# Editing a minibinder against ribosomal protein bS16

The target is small ribosomal subunit protein bS16 from Enterococcus faecalis.

Target sequence: MAVKIRLKRMGSKKSPFYRIVVADSRSPRDGRFIETVGTYNPLKDPAEVVLKEDLVLDWLSKGAQPSDTVRNILSKEGVMKKHHEAKNVKK

Starting binder: SEEEEREILEEVGGPYILEGYSPRLNRMLNRASRRMIRALRHGVPVDEAARILREAYAEVEAMQ

Computed backbone of the complex, before any changes:
């Protein structure tokens, strides 16, 4: 079973934003997701990124694969660096 | 490329339907959304990519 971390468009009317969600790759794309680990609101100026960092790191340690979009966001927020450092310090 | 476009659609879960806009305006905003996502995939800074979408929303609002 493959688990991915990807953007999911949310919001209504003139207020769209994106959730950063963990989903089973076999689930329907617009269907259920496992949980929300953050948000990206591009309509704010500057754009707002909110991450549940510990939760993201936990899913990454379990082998969850971020999309290229999510990977860019996580890298800019420093999460990918922390993930890589945790792997390199493994005893 | 076609593979890149498939990945963009896969990630965001299919075509967007943005409530509160006509079909024509919705198509304009969907195009801007795809451009923003493509920019993010290519490593464009998060706020710079977001400006693509913000500018499209401002244009659409001016047309109403």
């Amino acid at each position: 079973m493959a688990v991915k971390i990807r953007l999911k468009r949310m919001g209504s009317k003139k207020s769209p934003f994106y959730r950063i969600v963990v989903a089973d790759s076999r689930s329907p794309r617009d269907g259920r997701f496992i949980e929300t680990v953050g948000t990206y609101n591009p309509l704010k100026d500057p754009a707002e990124v909110v991450l549940k960092e510990d939760l993201v790191l936990d899913w990454l340690s379990k082998g969850a694969q971020p999309s290229d979009t999510v990977r860019n966001i996580l890298s800019k927020e420093g999460v990918m660096k922390k993930h890589h450092e945790a792997k390199n310090v493994k005893k | 490329s076609e593979e890149e476009e498939r990945e963009i659609l896969e990630e965001v879960g299919g075509p967007y339907i943005l409530e509160g806009y006509s079909p024509r305006l919705n198509r304009m905003l969907n195009r801007a959304s795809r451009r923003m996502i493509r920019a993010l995939r290519h490593g464009v800074p998060v706020d710079e990519a977001a400006r693509i979408l913000r500018e499209a929303y401002a244009e659409v609002e001016a047309m109403q």

Every structure and binding effect described here is computed, not measured.

Trial 1. The starting binder, the first parent, takes tyrosine in place of Glu7, asparagine in place of Gly43 and isoleucine in place of Ala50. Glu7 lies near like-charged target Asp68, Gly43 grazes target Asn72 and Lys76, and Ala50 in helix 3 rests on target Pro42. With the parent as baseline, the edits sharply lower predicted affinity. No reliable bound arrangement emerges. Isoleucine may crowd the proline, but its effect is not isolated.

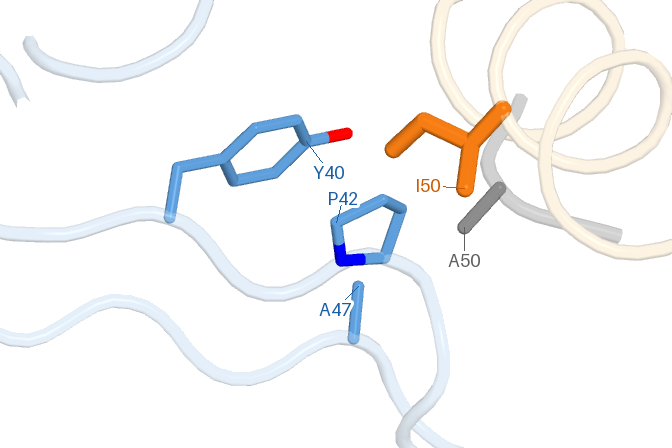
Isoleucine (orange) in place of binder Ala50 (gray), with target Tyr40, Pro42 and Ala47 (blue). Throughout, dashed lines are the polar contacts of just the one model drawn; the text goes by what most predictions agree on, which may be fewer bonds.

Trial 2. The edits are glutamate in place of Gly13, aspartate in place of Met36, histidine in place of Arg41 and asparagine in place of Val44. Gly13 brushes target Arg29, and Val44's backbone hydrogen-bonds to target Asn72. In helix 2, Met36 covers target Tyr18, Tyr40 and Pro42, while Arg41 salt-bridges target Asp68. Predicted effect on binding: strongly unfavorable. The binder cannot be placed with confidence. Charging a hydrophobic contact and removing a salt bridge are both plausible costs.

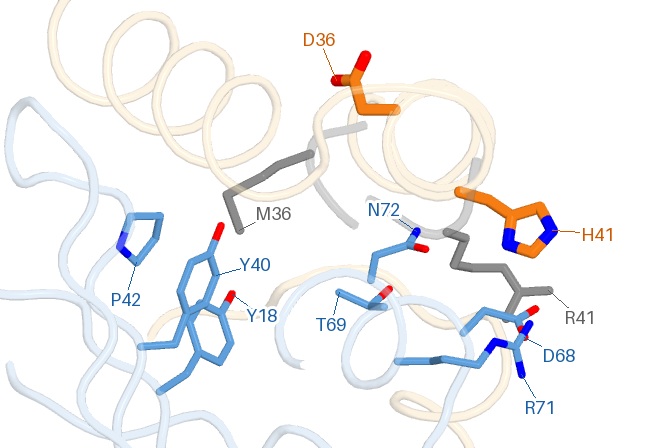
Histidine and aspartate in place of binder Arg41 and Met36, with target Tyr18, Tyr40, Pro42 and Asp68.

Trial 3. The binder's loops take histidine in place of Tyr16, which lies against target Arg9, and asparagine in place of Gly43, which grazes target Asn72 and Lys76. Relative to the parent, this is a better predicted binder, and it becomes the parent. His16 keeps the arginine contact, Asn43 skims target Asn72, and binder Val46 now packs there too. Two like-charge approaches disappear, which may help, though neither edit can be credited alone.

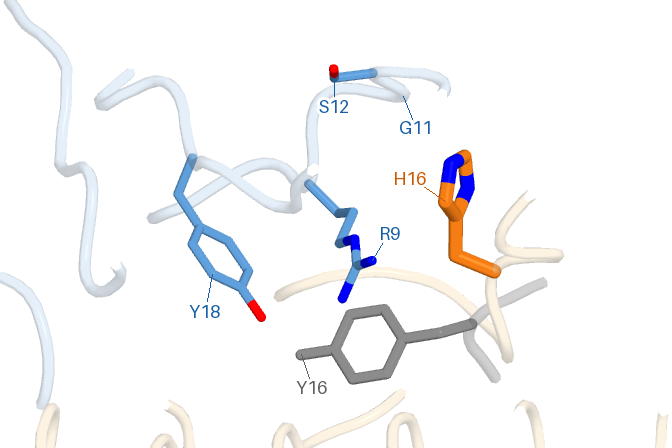
Histidine in place of binder Tyr16, with target Arg9, Gly11 and Ser12.

Trial 4. Leucine goes in place of Val12, which lightly touches target Arg9 and Tyr18, and tyrosine in place of His16, which rests on target Arg9. The pair is annotated as affinity-reducing in the prediction, and the parent stays. Leu12's backbone hydrogen-bonds to target Arg9, and Tyr16 bonds to the backbone of target Gly11. However, binder Val46 leaves target Asn72 and binder Glu7 again nears target Asp68, possibly outweighing those bonds.

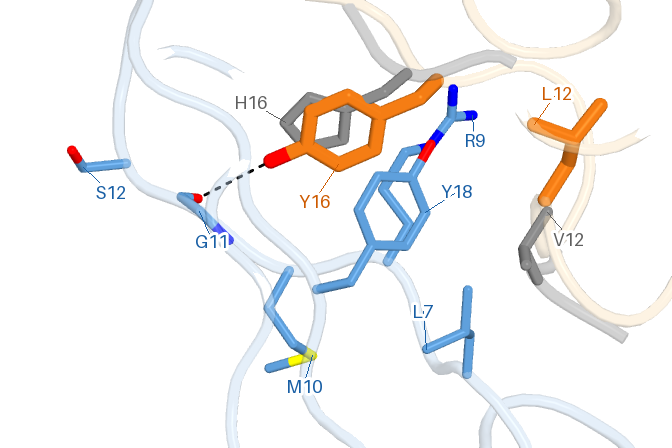
Tyrosine and leucine in place of binder His16 and Val12, with target Arg9, Gly11 and Tyr18.

Trial 5. The edits are alanine in place of Arg6, glutamate in place of Ser33 and aspartate in place of Glu55. Only Ser33, in helix 2, reaches the target, grazing its Tyr18. Benchmarked against the parent, the variant ranks higher for predicted binding and is carried forward. Glu33 packs against target Arg9 and Tyr18, salt-bridging the first and hydrogen-bonding to the second. This charge pairing is a likely contributor, although the edits are not separated.

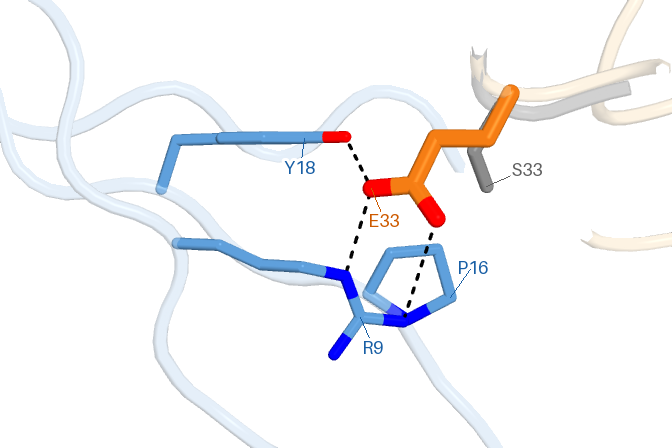
Glutamate in place of binder Ser33, with target Arg9, Pro16 and Tyr18.

Trial 6. Aspartate goes in place of both Glu10 and Arg54, and glutamine in place of Gly13. Glu10 and, faintly, Gly13 touch target Arg29. Arg54, in helix 3, salt-bridges target Asp45, lies against target Leu43 and hydrogen-bonds to the target backbone at Pro42 and Lys44. Predicted affinity falls far below the parent's baseline, and the edits are dropped. Gln13 bonds to target Arg29, but both aspartates make only glancing contact. Losing the long, positive side chain beside an acidic target residue probably hurts.

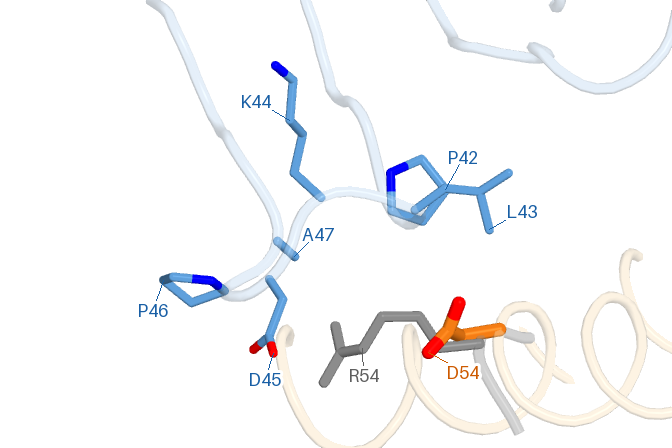
Aspartate in place of binder Arg54, with target Pro42, Leu43, Lys44 and Asp45.

Trial 7. The binder takes proline in place of Glu2, glutamate in place of Gly14 and tyrosine in place of Leu18. Only Leu18 makes contact, brushing target Arg9, Ser12 and Lys13. Predicted effect on binding: essentially none, so the parent stays. Binder Tyr18 meets target Lys14, and Glu14's backbone bonds to target Arg9. Packing lost elsewhere, at target Leu7 and Tyr18, may offset these gains.

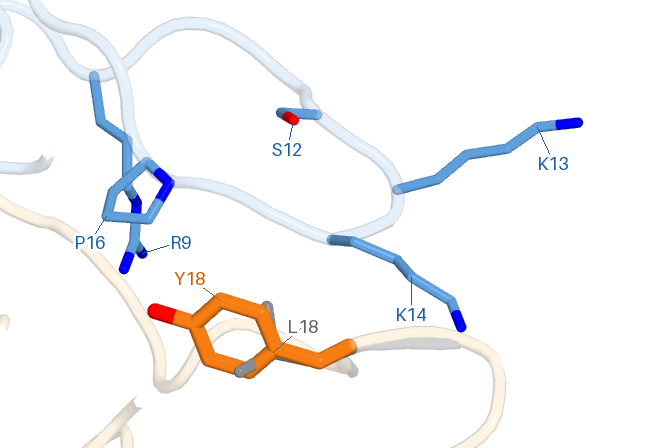
Tyrosine in place of binder Leu18, with target Arg9, Ser12, Lys13 and Lys14.

Trial 8. The edits are aspartate in place of Glu10, phenylalanine in place of Met36 and glutamine in place of Leu40. Glu10 touches target Arg29, Met36 covers target Tyr18, Tyr40 and Pro42, and Leu40 sits against target Tyr40 and Thr69. Relative to the parent, this is a much poorer predicted binder and is discarded. The binder shifts: Asp10 salt-bridges target Lys4 and Arg6, Phe36 meets target Tyr40 and Thr69, and Gln40 hydrogen-bonds to target Asn72. A rigid ring and a polar amide may fit this patch less well than flexible, nonpolar chains.

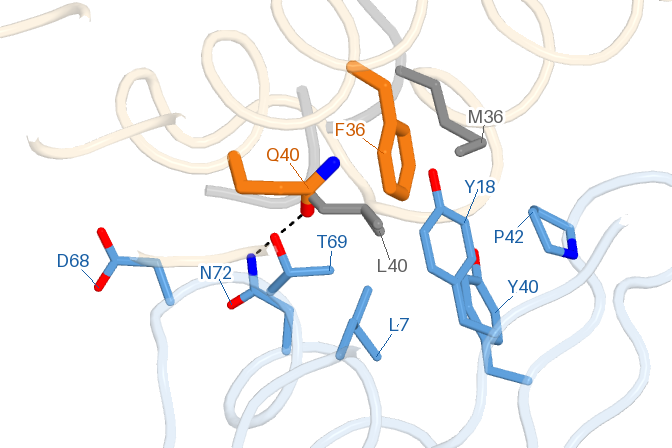
Glutamine and phenylalanine in place of binder Leu40 and Met36, with target Tyr18, Tyr40, Thr69 and Asn72.

Trial 9. Glutamate goes in place of Gly14, tyrosine in place of Leu18, proline in place of Glu19 and valine in place of Ile37. Gly14 has no steady partner, Leu18 skims target Arg9, Glu19 shares a backbone hydrogen bond with target Lys13, and Ile37 contacts target Tyr18. The computed annotation is roughly affinity-neutral, and the parent stays. Binder Tyr18 hydrogen-bonds to target Arg9, while Pro19 loses the backbone bond and the shorter Val37 loosens its contact, suggesting an even trade.

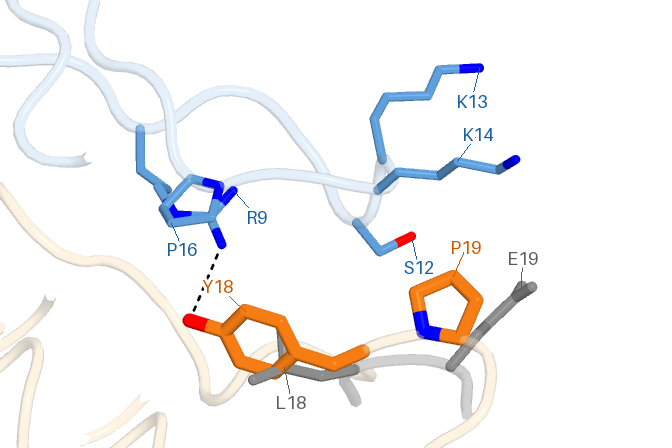
Tyrosine and proline in place of binder Leu18 and Glu19, with target Arg9, Lys13 and Lys14.

Trial 10. The edits are aspartate in place of Glu10, alanine in place of His16, serine in place of Val46 and glutamine in place of Arg51. Glu10 touches target Arg29, His16 touches target Arg9, and Arg51 lacks a steady contact. Val46, in helix 3, nestles among target Tyr40, Asn72, Ile73 and Lys76. Benchmarked against the parent, the variant ranks lower for predicted binding and is dropped. Asp10 and Ala16 keep their partners, but Ser46 offers only a backbone bond to target Tyr40. Lost nonpolar packing is a likely cost.

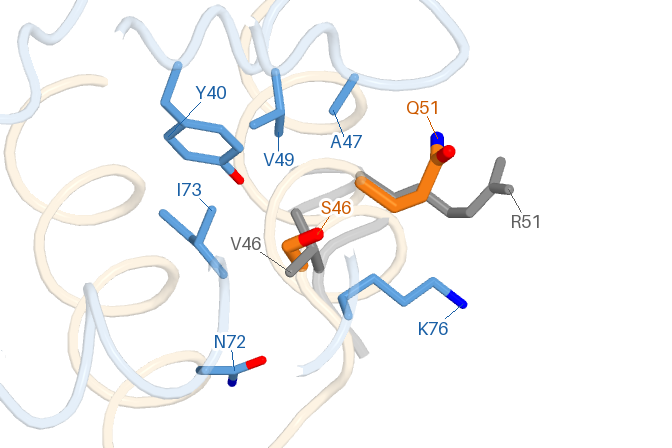
Serine and glutamine in place of binder Val46 and Arg51, with target Tyr40, Asn72, Ile73 and Lys76.

Trial 11. The binder takes glutamine in place of His16, tryptophan in place of Gly20, tyrosine in place of Leu53 and leucine in place of Tyr57. His16 touches target Arg9 and Gly20 has no steady partner. Leu53 and Tyr57 cover target Pro16 and Leu43, with Tyr57 also bonding to target Lys14's backbone. With the parent as baseline, the edits lower predicted affinity and are not kept. Gln16 stays on target Arg9, Trp20 meets target Lys13 and Lys14, Tyr53 loses target Pro42, and Leu57 retains only target Leu43. Binder Glu19 loses its backbone bond, so a disturbed loop may contribute.

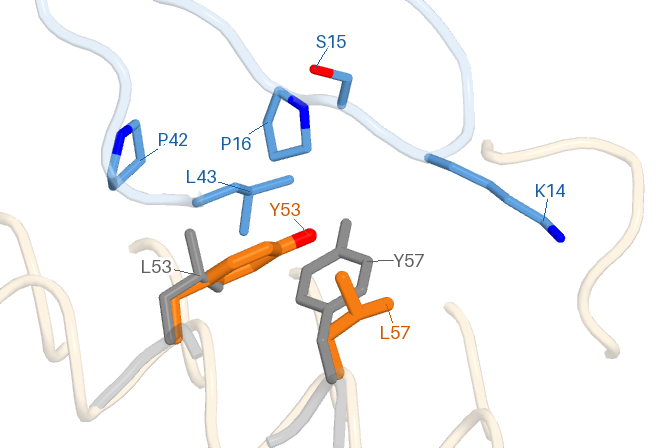
Leucine and tyrosine in place of binder Tyr57 and Leu53, with target Lys14, Pro16, Pro42 and Leu43.

Trial 12. Tyrosine goes in place of Leu18, proline in place of Glu19, glutamate in place of Arg35 and valine in place of Ile37. Leu18 brushes target Arg9, Glu19 bonds to target Lys13, Ile37 touches target Tyr18, and Arg35 has no lasting contact. Predicted effect on binding: slightly favorable, giving a new parent. Binder Tyr18 hydrogen-bonds to target Arg9 and leans on target Lys14. Glu35, absent from the similar trial 9, has no steady partner; it may help through longer-range attraction to this basic target.

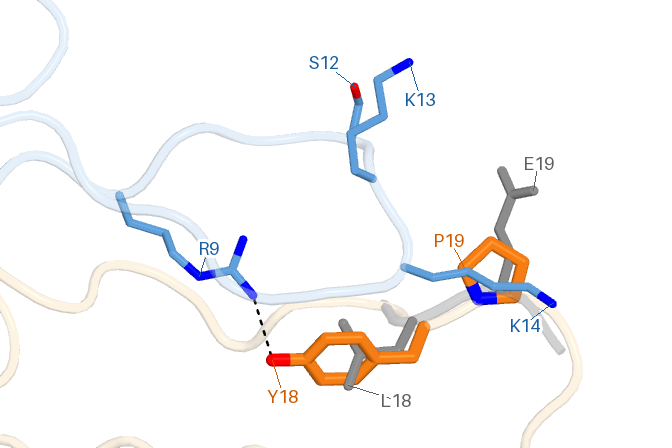
Tyrosine and proline in place of binder Leu18 and Glu19, with target Arg9, Ser12, Lys13 and Lys14.

Trial 13. The edits are asparagine in place of Arg41 and leucine in place of Arg54. These arginines salt-bridge target Asp68 and Asp45, respectively. Relative to the parent, the result is a far poorer predicted binder and is discarded. Asn41 scarcely reaches target Asp68, while Leu54 packs against target Leu43 and Asp45 without polar bonds. Packing alone apparently cannot replace the charge pairs and hydrogen bonds, though each arginine's share is unknown.

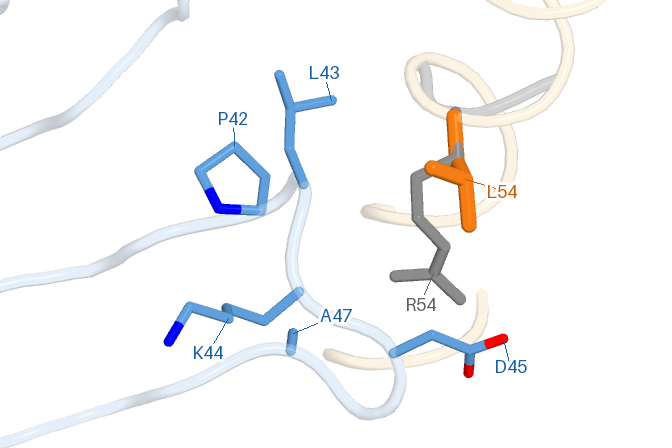
Leucine in place of binder Arg54, with target Pro42, Leu43, Lys44 and Asp45.

Trial 14. Aspartate goes in place of both Glu10 and Ala50, isoleucine in place of Val12 and serine in place of Val46. Glu10 touches target Arg29, Ala50 rests on target Pro42, Val12 grazes target Tyr18, and Val46 packs around target Tyr40 and Ile73. The computed annotation is strongly affinity-reducing, and the parent stays. Asp10 salt-bridges target Arg6, Ile12 packs against target Tyr18, and Asp50 hydrogen-bonds to target Tyr40. Yet Ser46 hardly makes contact and binder Arg41 loses its salt bridge. Putting polar groups against a largely nonpolar surface probably costs more than the new bonds repay.

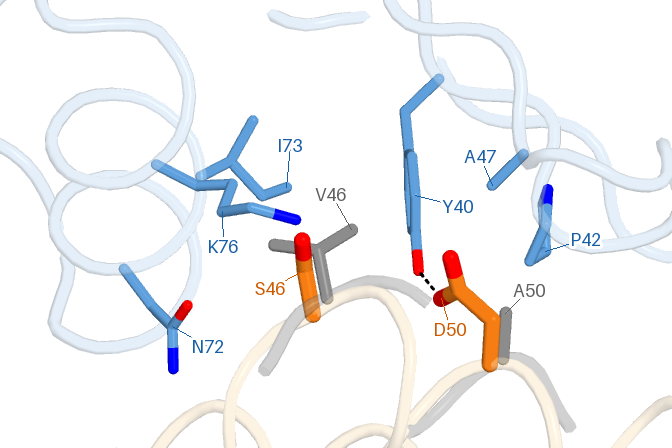
Serine and aspartate in place of binder Val46 and Ala50, with target Tyr40, Pro42 and Ile73.

Trial 15. The binder takes glutamate in place of Gly14, tyrosine in place of Ile17 and valine in place of Leu29. None of the old residues steadily touches the target. Benchmarked against the parent, the variant ranks about equally for predicted binding and is not kept. Tyr17 grazes target Ser12. Binder Glu10 gains a salt bridge to target Lys4 while binder Tyr18 loses its bond to target Arg9, changes that may cancel.

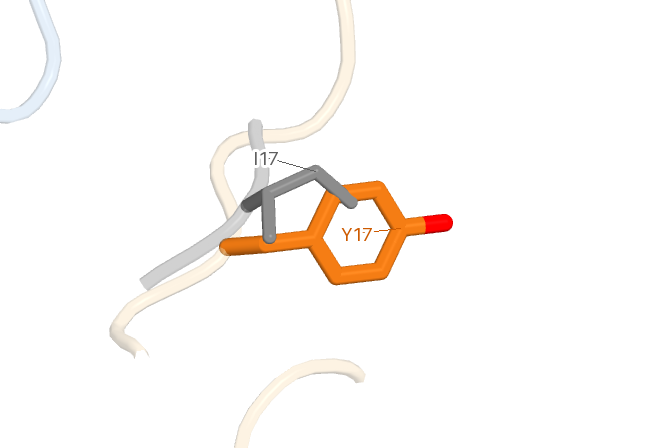
Tyrosine in place of binder Ile17, with no target residue near enough to draw.

Trial 16. The edits are proline in place of Glu2, glutamate in place of Gly14 and tyrosine in place of Ile17, all at positions without steady target contact. With the parent as baseline, they slightly raise predicted affinity and are carried forward. The new residues also lack partners, so their contacts do not explain the gain. It may be indirect: binder Glu10 again pairs with target Lys4, this time without binder Tyr18 losing its bond.

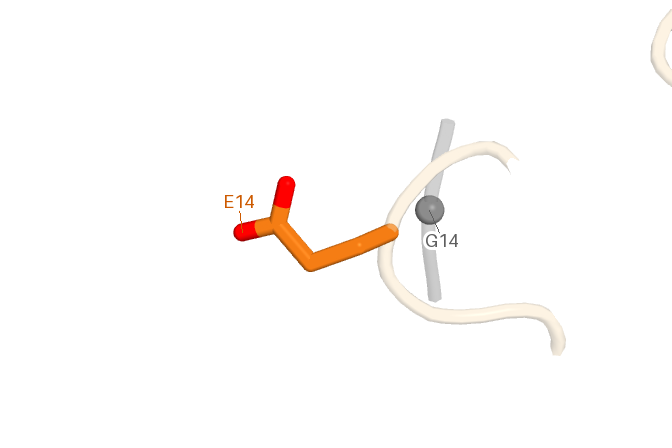
Glutamate in place of binder Gly14, with no target residue close enough to show.

Trial 17. Methionine goes in place of Glu11, tryptophan in place of Leu53 and serine in place of Tyr57. Glu11, in helix 1, hydrogen-bonds to target Ser67 and Thr69 and to the target backbone at Leu7 and Arg9. Leu53 and Tyr57 cover target Pro16 and Leu43. Predicted effect on binding: little or none, so the parent stays. Met11 keeps the backbone bond to target Arg9, Trp53 still covers target Pro16 and Leu43, and Ser57 disengages. Binder Glu7 takes over bonding to target Ser67 and Thr69, which may compensate.

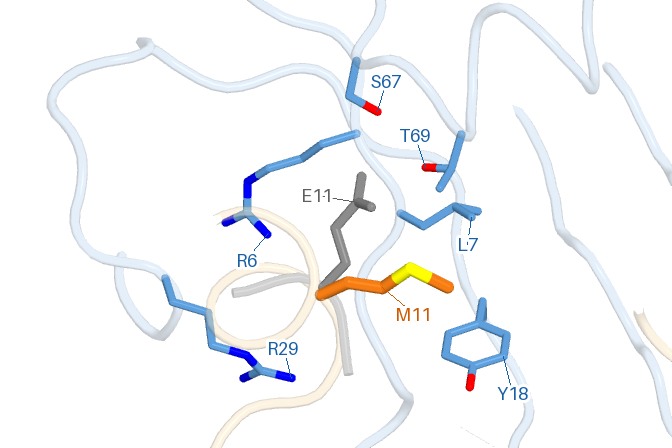
Methionine in place of binder Glu11, with target Leu7, Tyr18, Ser67 and Thr69.

Trial 18. The edits are arginine in place of Ala6, tyrosine in place of His16, proline in place of binder Tyr18 and glycine in place of Asn43. His16 and Tyr18 both hydrogen-bond to target Arg9, Asn43 brushes target Asn72, and Ala6 has no steady partner. Relative to the parent, this is a poorer predicted binder and is dropped. Tyr16 packs against target Arg9 and bonds to target Gly11's backbone, and Pro18 meets target Lys13. Losing both bonds to target Arg9, plus binder Glu10's salt bridges to target Lys4 and Arg6, plausibly explains the decline.

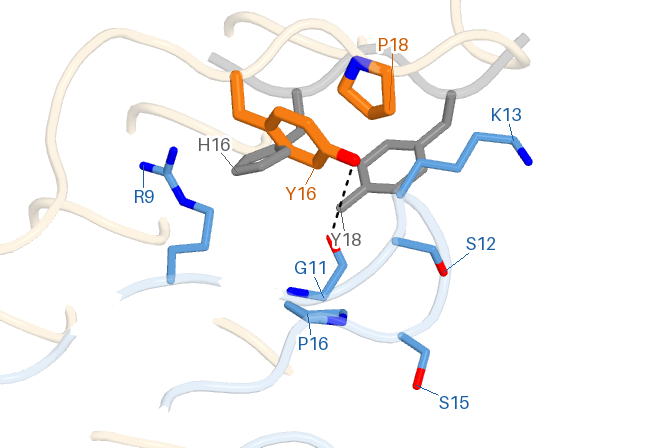
Tyrosine and proline in place of binder His16 and Tyr18, with target Arg9, Gly11, Ser12 and Lys13.

The best design comes from trial 16 and carries the edits of trials 3, 5, 12 and 16. It ranks far above the start for predicted binding, with a confidently modelled interface.

Final binder: SPEEEAEILEEVGEPHYYPGYSPRLNRMLNRAEREMVRALRHNVPVDEAARILRDAYAEVEAMQ

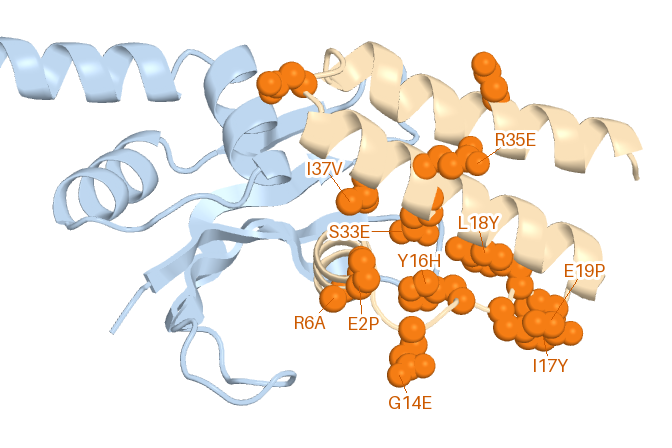
The final complex, with the target pale blue, the binder pale orange and side chains that differ from the start as orange spheres.

The predictions favor a nonpolar center, although grouped edits leave each position's role an inference. Binder Met36, Leu40, Val46 and a small Ala50 cover the surface around target Tyr40 and Pro42. Arginines at binder positions 41 and 54 flank them, pairing with target Asp68 and Asp45. Target Arg9 is best served by glutamate at binder position 33, with hydrogen-bonding histidine and tyrosine at 16 and 18. Binder Glu10 complements target Lys4 and Arg6. Binder positions 11, 53 and 57 also line the interface but tolerate at least one combined replacement.

The predictions disfavor designs that give up those arginines, put polar or charged side chains in the nonpolar center, or enlarge binder positions 36 and 50. New hydrogen bonds elsewhere are not expected to make up for those losses.